User: An asparagine on a helix of the flagellar secretion chaperone FliS, from Gammaproteobacteria, hydrogen-bonds to this nanobody's backbone. What surrounds it?

FliS target: MDSYTGVTDASPHQLVQMLLEGALKKIAIVKGLMLRKEIAKKGEVMGQALAIIAGLRSSLDFSAGGDLAVNLDNIYEYVERRLLKANLENNVELLDESTRLINEIKAGWEAIPEESRSRPSEDISVAS

Starting nanobody: QVQLVESGGSLVQPGGSLRLSCAASGRTFSLYPMGWFRQAPGKEREFVAAIEAIGDTTNYADSAKGRFTLSRDNTKNTVYLQMNSLKPDDTAVYYCAAGSFKRGPTSLESYSYWGQGTQVTVSS

Advisor: That is N71. Nearby, FliS offers acidic D67 and a hydrophobic surface including L68, I75, Y78 and I105. Nanobody numbering is sequential. Every structure and binding outcome here is a prediction, with no measurement behind it.

User: The first trial swaps A53F in CDR2, and F101Y and S110A in CDR3. Only S110 meets FliS, grazing D67. Is that an improvement?

Advisor: No, predicted binding is neither better nor worse. F53 reaches the target's I75, L101 and E104. Y101 lies against N71, N74 and I75, with a backbone hydrogen bond to N71. A110 makes no lasting contact, and the binder's S100 loses its hold on V70 and its hydrogen bond to D67, perhaps offsetting the gains.

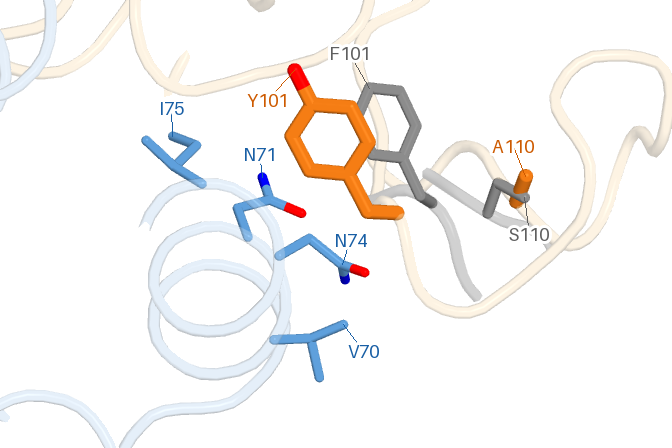
F101Y and S110A near target V70, N71, N74 and I75, with old side chains gray, new ones orange and target residues blue. Dashes in these pictures mark polar contacts in a single prediction; a bond that most other predictions lack is treated as absent in the text.

User: Next come G99L, S112R and Y113V in CDR3. G99's backbone bonds to N71, S112 hydrogen-bonds to D67, and Y113 brushes D67. Does this outperform the starting design?

Advisor: No, it is predicted to underperform badly, with no reliable placement on FliS. Arginine suits aspartate in principle, but may be too long to replace a close serine contact.

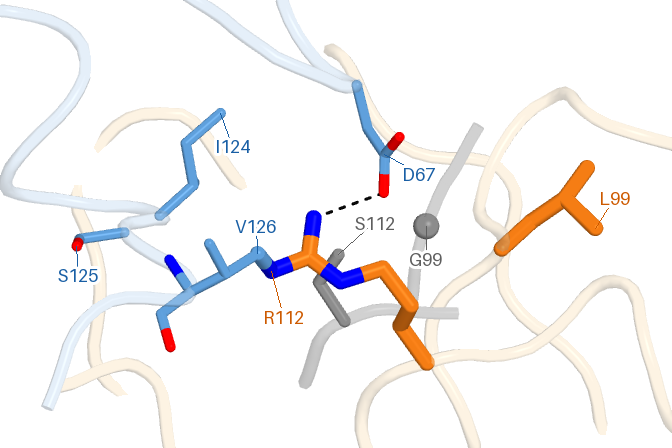
S112R and G99L with target D67, I124, S125 and V126.

User: With R27K and Y32D in CDR1, plus I54F in CDR2, is the complex more or less stable? The old residues touch target A111, L68, and I75 with Y78, respectively.

Advisor: Much less stable in the prediction, and the binding geometry is uncertain. Putting aspartate beside hydrophobic L68 and acidic D67 is a plausible cause, though no swap is isolated.

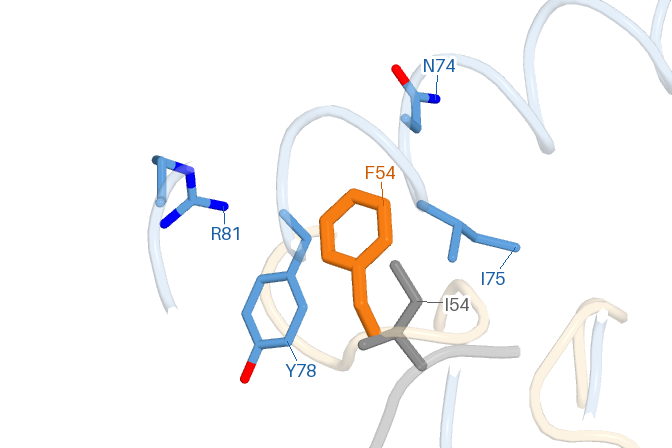
I54F beside target N74, I75, Y78 and R81.

User: Any binding benefit from Y32T and G99Y, which replace the ring against L68 and the glycine bonded to N71?

Advisor: None. The pair is a large predicted liability and yields no trustworthy complex. Threonine may cover L68 less well than a ring, but G99Y could also be responsible.

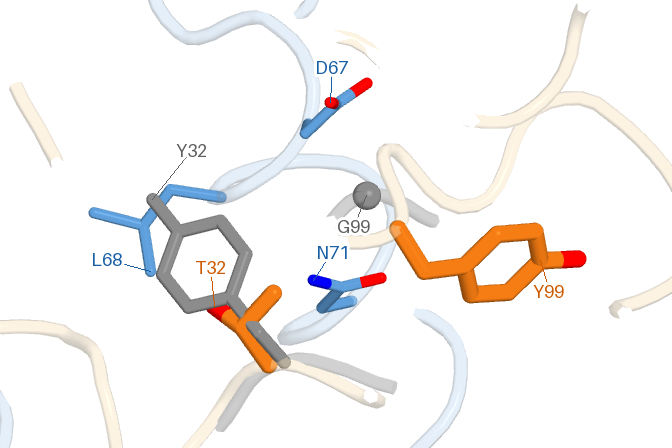
Y32T and G99Y laid onto the earlier design's pose, with target D67, L68 and N71.

User: Would I regret ordering G99P, F101E and K102G? In CDR3, G99 bonds to N71, F101 has no lasting contact, and K102 forms a salt bridge with D67.

Advisor: Probably; predicted binding gets far worse, with no clear docking position. Proline lacks a backbone NH and restricts the loop, while the other swaps remove a positive charge and add a negative one near D67. Any of these could hurt.

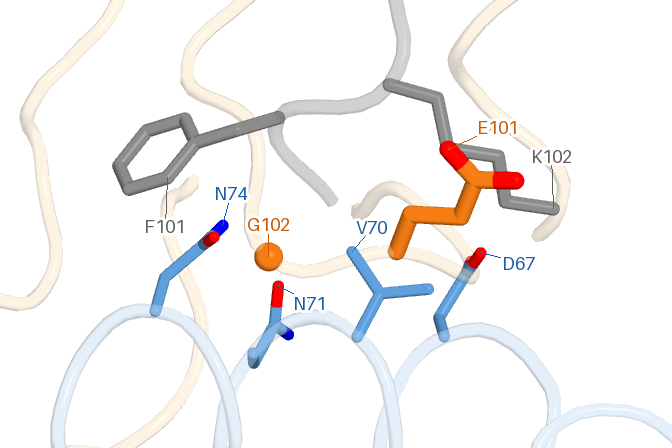
K102G and F101E laid onto the earlier design's pose, with target D67, V70, N71 and N74.

User: Do R27L, L31H and S100I improve binding? R27 touches A111. L31, in CDR1, rests against L68 and I105, its backbone bonded to N71. S100 touches V70 and hydrogen-bonds to D67.

Advisor: No, they bring a large predicted regression and an unresolved binding mode. Polar histidine may suit that hydrophobic patch poorly, and isoleucine lacks serine's hydroxyl for D67.

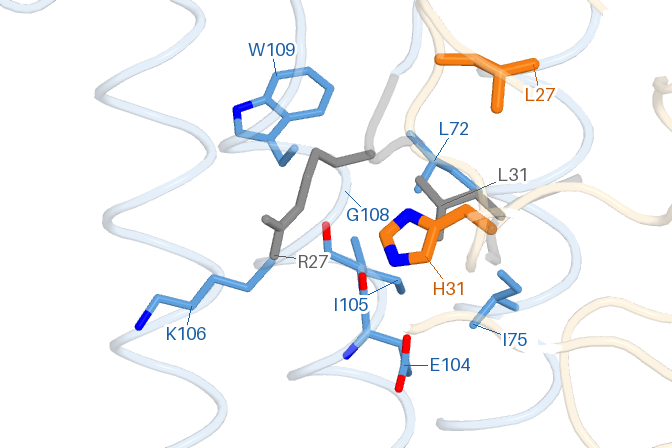
L31H and R27L laid onto the earlier design's pose, near target L72, I75, E104, I105 and G108.

User: Does A98P with S100G outperform the best design so far? In CDR3, A98 only skims D67, while S100 engages D67 and V70.

Advisor: No, it falls far behind in the prediction and cannot be placed reliably. Stiffening one position and loosening another might reshape the stretch that presents its backbone to N71.

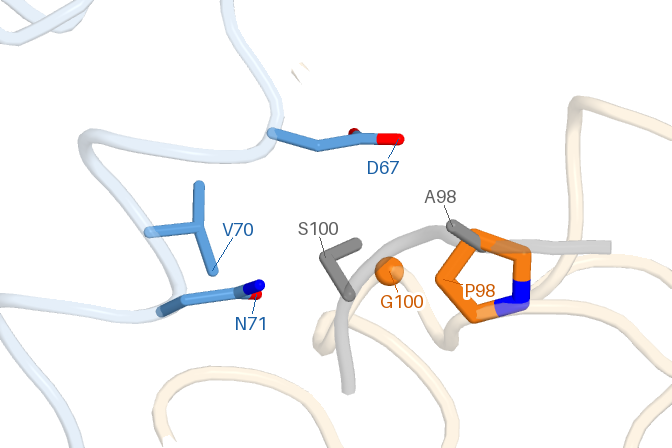
S100G and A98P with target D67, V70 and N71.

User: What happens to stability with T28P, S100Y and S112G? T28, in CDR1, lies against target G108, and both serines hydrogen-bond to D67.

Advisor: The complex is expected to be much less stable, and its arrangement is doubtful. Losing both small hydroxyl side chains at D67 could explain that, though the proline may contribute.

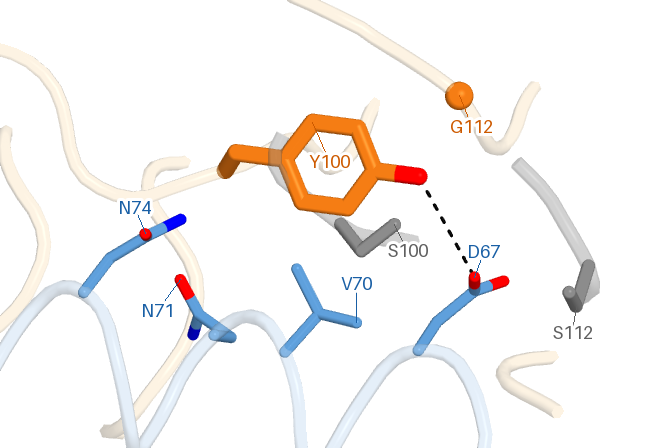
S100Y and S112G with target D67, V70, N71 and N74.

User: Any benefit from R27P, A53S and G55P? R27 touches A111, and the two CDR2 residues have no steady partners.

Advisor: Yes, a predicted benefit, making this the best design so far. P27 sits against the target's A111 and I112, S53 grazes its I75 and L101, and P55 meets Y78. Prolines offer compact nonpolar surfaces and may steady the loops, but the credit belongs to the set.

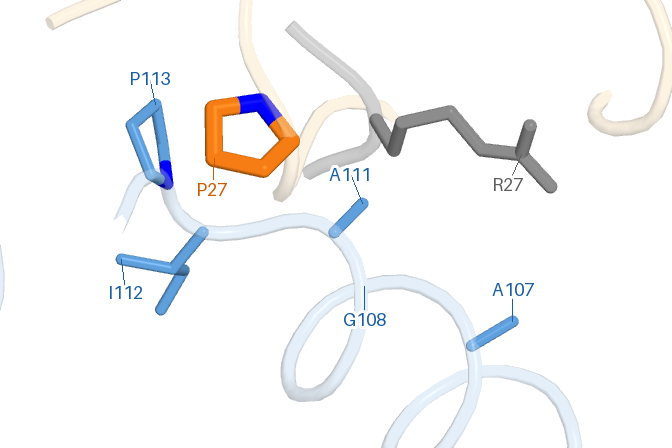
R27P near target A107, G108, A111, I112 and P113.

User: Would I regret adding Y32K and G99V to that design? Y32 now lightly touches D67, L68 and N71, and G99 still bonds to N71.

Advisor: Probably; computed binding drops sharply, leaving no credible pose. Even light contacts from Y32 may matter, or its ring may support the loops. Valine at 99 is an equally possible cause.

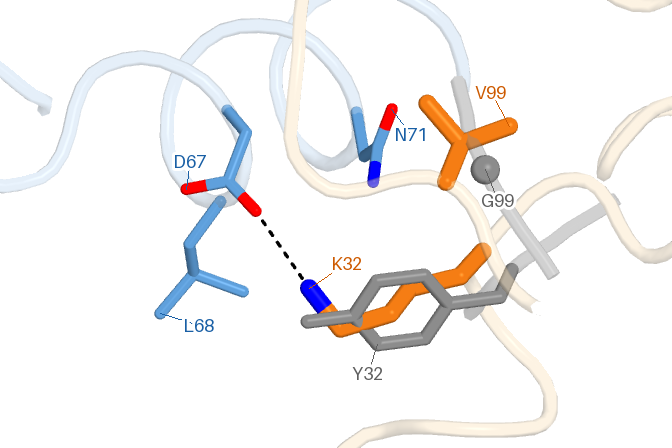
Y32K and G99V with target D67, L68 and N71.

User: Are P55G and F101L an improvement? P55 rests on Y78, and the binder's F101 now touches N74.

Advisor: No, predicted binding is about the same, so the best design so far stays. Neither new residue keeps a steady contact. That suggests both contacts are dispensable here, and that P55 is not essential to the earlier gain.

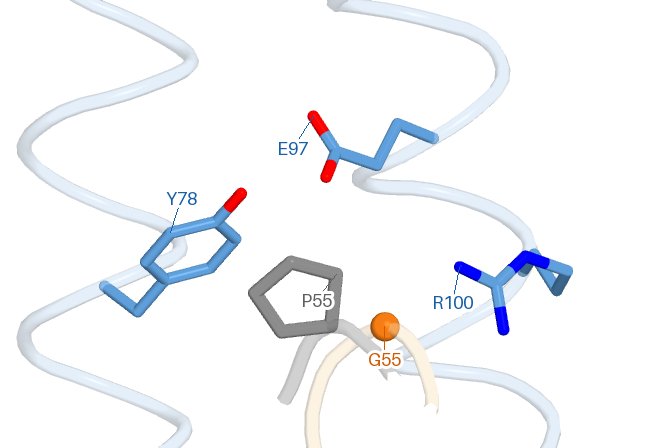
P55G near target Y78, E97 and R100.

User: Does a variant with L31V, I54L and Y113W outperform it? L31 touches L68, I75 and I105 and bonds to N71. I54 contacts Y78, and Y113 brushes D67.

Advisor: No, it is predicted to do far worse, without a dependable pose. All three swaps are conservative, so shape may matter more than chemical class, but the culprit is unclear.

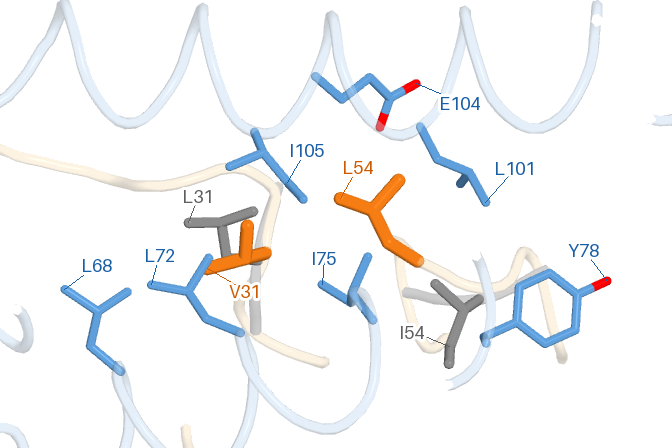
L31V and I54L with target L68, L72, I75, Y78, L101, E104 and I105.

User: Suppose L31V comes with G99R instead. Both old residues bond to N71 through their backbones, and L31 covers the hydrophobic patch. More or less stable?

Advisor: More stable by prediction, and this becomes the best design so far. V31 touches N71, I75 and I105 but gives up L68 and the hydrogen bond. R99 keeps its backbone bond to N71, F101 gains one, and Y32 settles against L68. The binder's S30 and S100 lose their hydrogen bonds to E104 and D67.

Arginine might complement the acidic surface, but it shows no salt bridge, so the contacts don't fully explain the gain. Position 99 can evidently hold a large residue, and valine at 31 is not enough by itself to ruin the modelled complex.

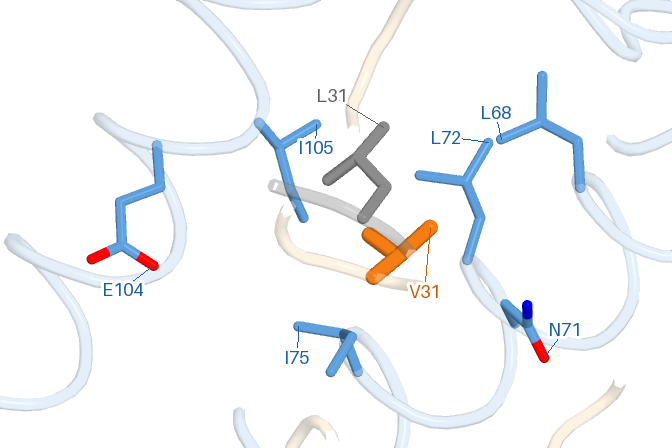
L31V with target L68, N71, L72, I75, E104 and I105.

User: From there, any benefit from V31L, F101Y and L108P? V31 touches N71, I75 and I105. F101 contacts N74 and bonds to N71, and the binder's L108, in CDR3, has no steady partner.

Advisor: Yes, a predicted benefit, and this is now the best design so far. L31 recovers L68 and its backbone bond to N71. Y101 keeps its own bond and spreads across N71, N74 and I75, while P108 stays clear of FliS. Elsewhere, D56 forms a salt bridge with target R100, P55 meets Y78, and S100 touches V70 as K102 leaves it.

Fuller coverage around N71 may be the reason. F101Y also appears in the neutral first trial, so it cannot claim the gain alone.

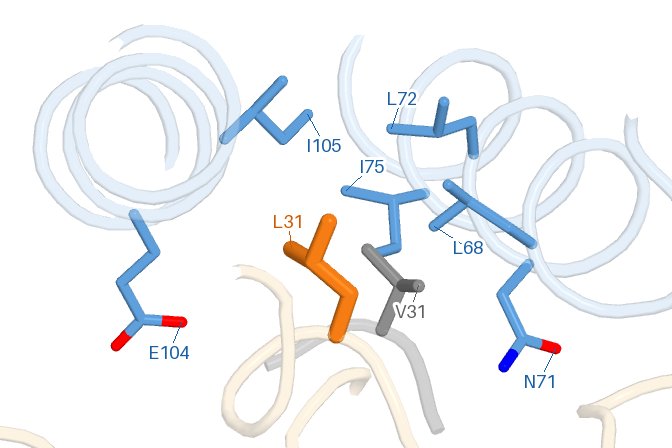
V31L with target L68, N71, L72, I75, E104 and I105.

User: Would I regret ordering L31I and P55L on top? L31 holds L68, I75, I105 and N71, and P55 lies against Y78.

Advisor: Probably; predicted binding gets far worse, and no convincing complex emerges. Isoleucine may fit the patch poorly, although similarly branched valine is tolerated with R99. Leucine could also be too bulky at 55, where glycine and proline both fit.

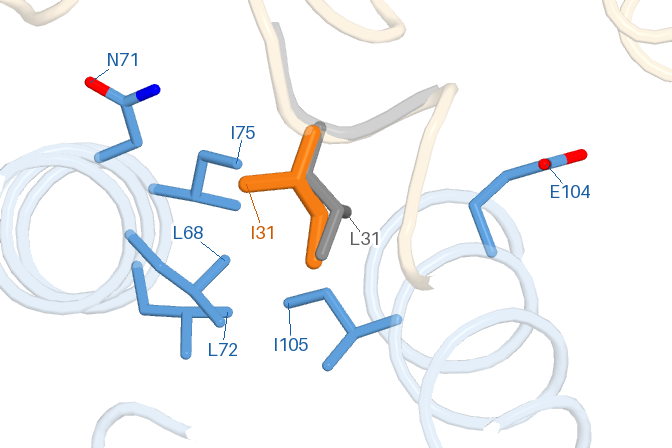
L31I with target L68, N71, L72, I75, E104 and I105.

User: Which design is best overall?

Advisor: The one carrying R27P, A53S, G55P, G99R, F101Y and L108P, with leucine restored at 31. It is predicted to bind far better than the start, and its modelled interface is well defined.

Final nanobody: QVQLVESGGSLVQPGGSLRLSCAASGPTFSLYPMGWFRQAPGKEREFVAAIESIPDTTNYADSAKGRFTLSRDNTKNTVYLQMNSLKPDDTAVYYCAARSYKRGPTSPESYSYWGQGTQVTVSS

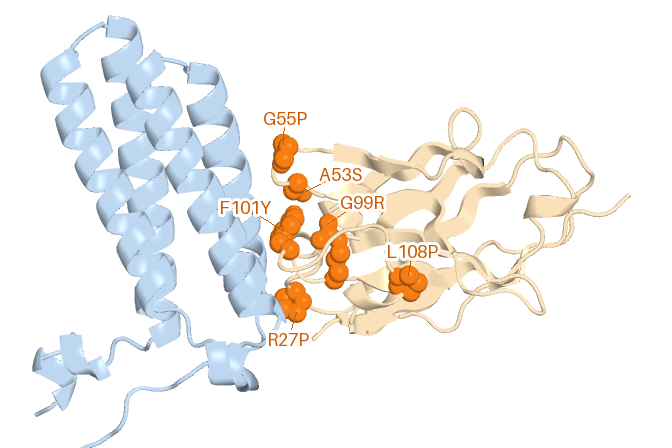
The whole final complex, with FliS pale blue, the nanobody pale orange and side chains that differ from the start as orange spheres.

User: What does FliS want from a binder?

Advisor: The predictions favor backbone hydrogen bonds to N71 from binder positions 31, 99 and 101, surrounded by close hydrophobic contact. That means leucine at 31 against L68, I75 and I105, tyrosine at 32 on L68, isoleucine at 54 against I75 and Y78, and tyrosine at 101 over N74 and I75. Compact prolines at 27 and 55 suit the edges, although 55 also accepts glycine.

On the polar side, they favor small serines at binder positions 100 and 112 beside D67, arginine at 99, and aspartate at 56 opposite target R100.

They disfavor variants that replace Y32, I54 or either of those serines, put histidine or isoleucine at 31, add negative charge near D67, or place leucine, valine, tyrosine or proline at 99. These swaps all occur in combinations, so each warning is tentative.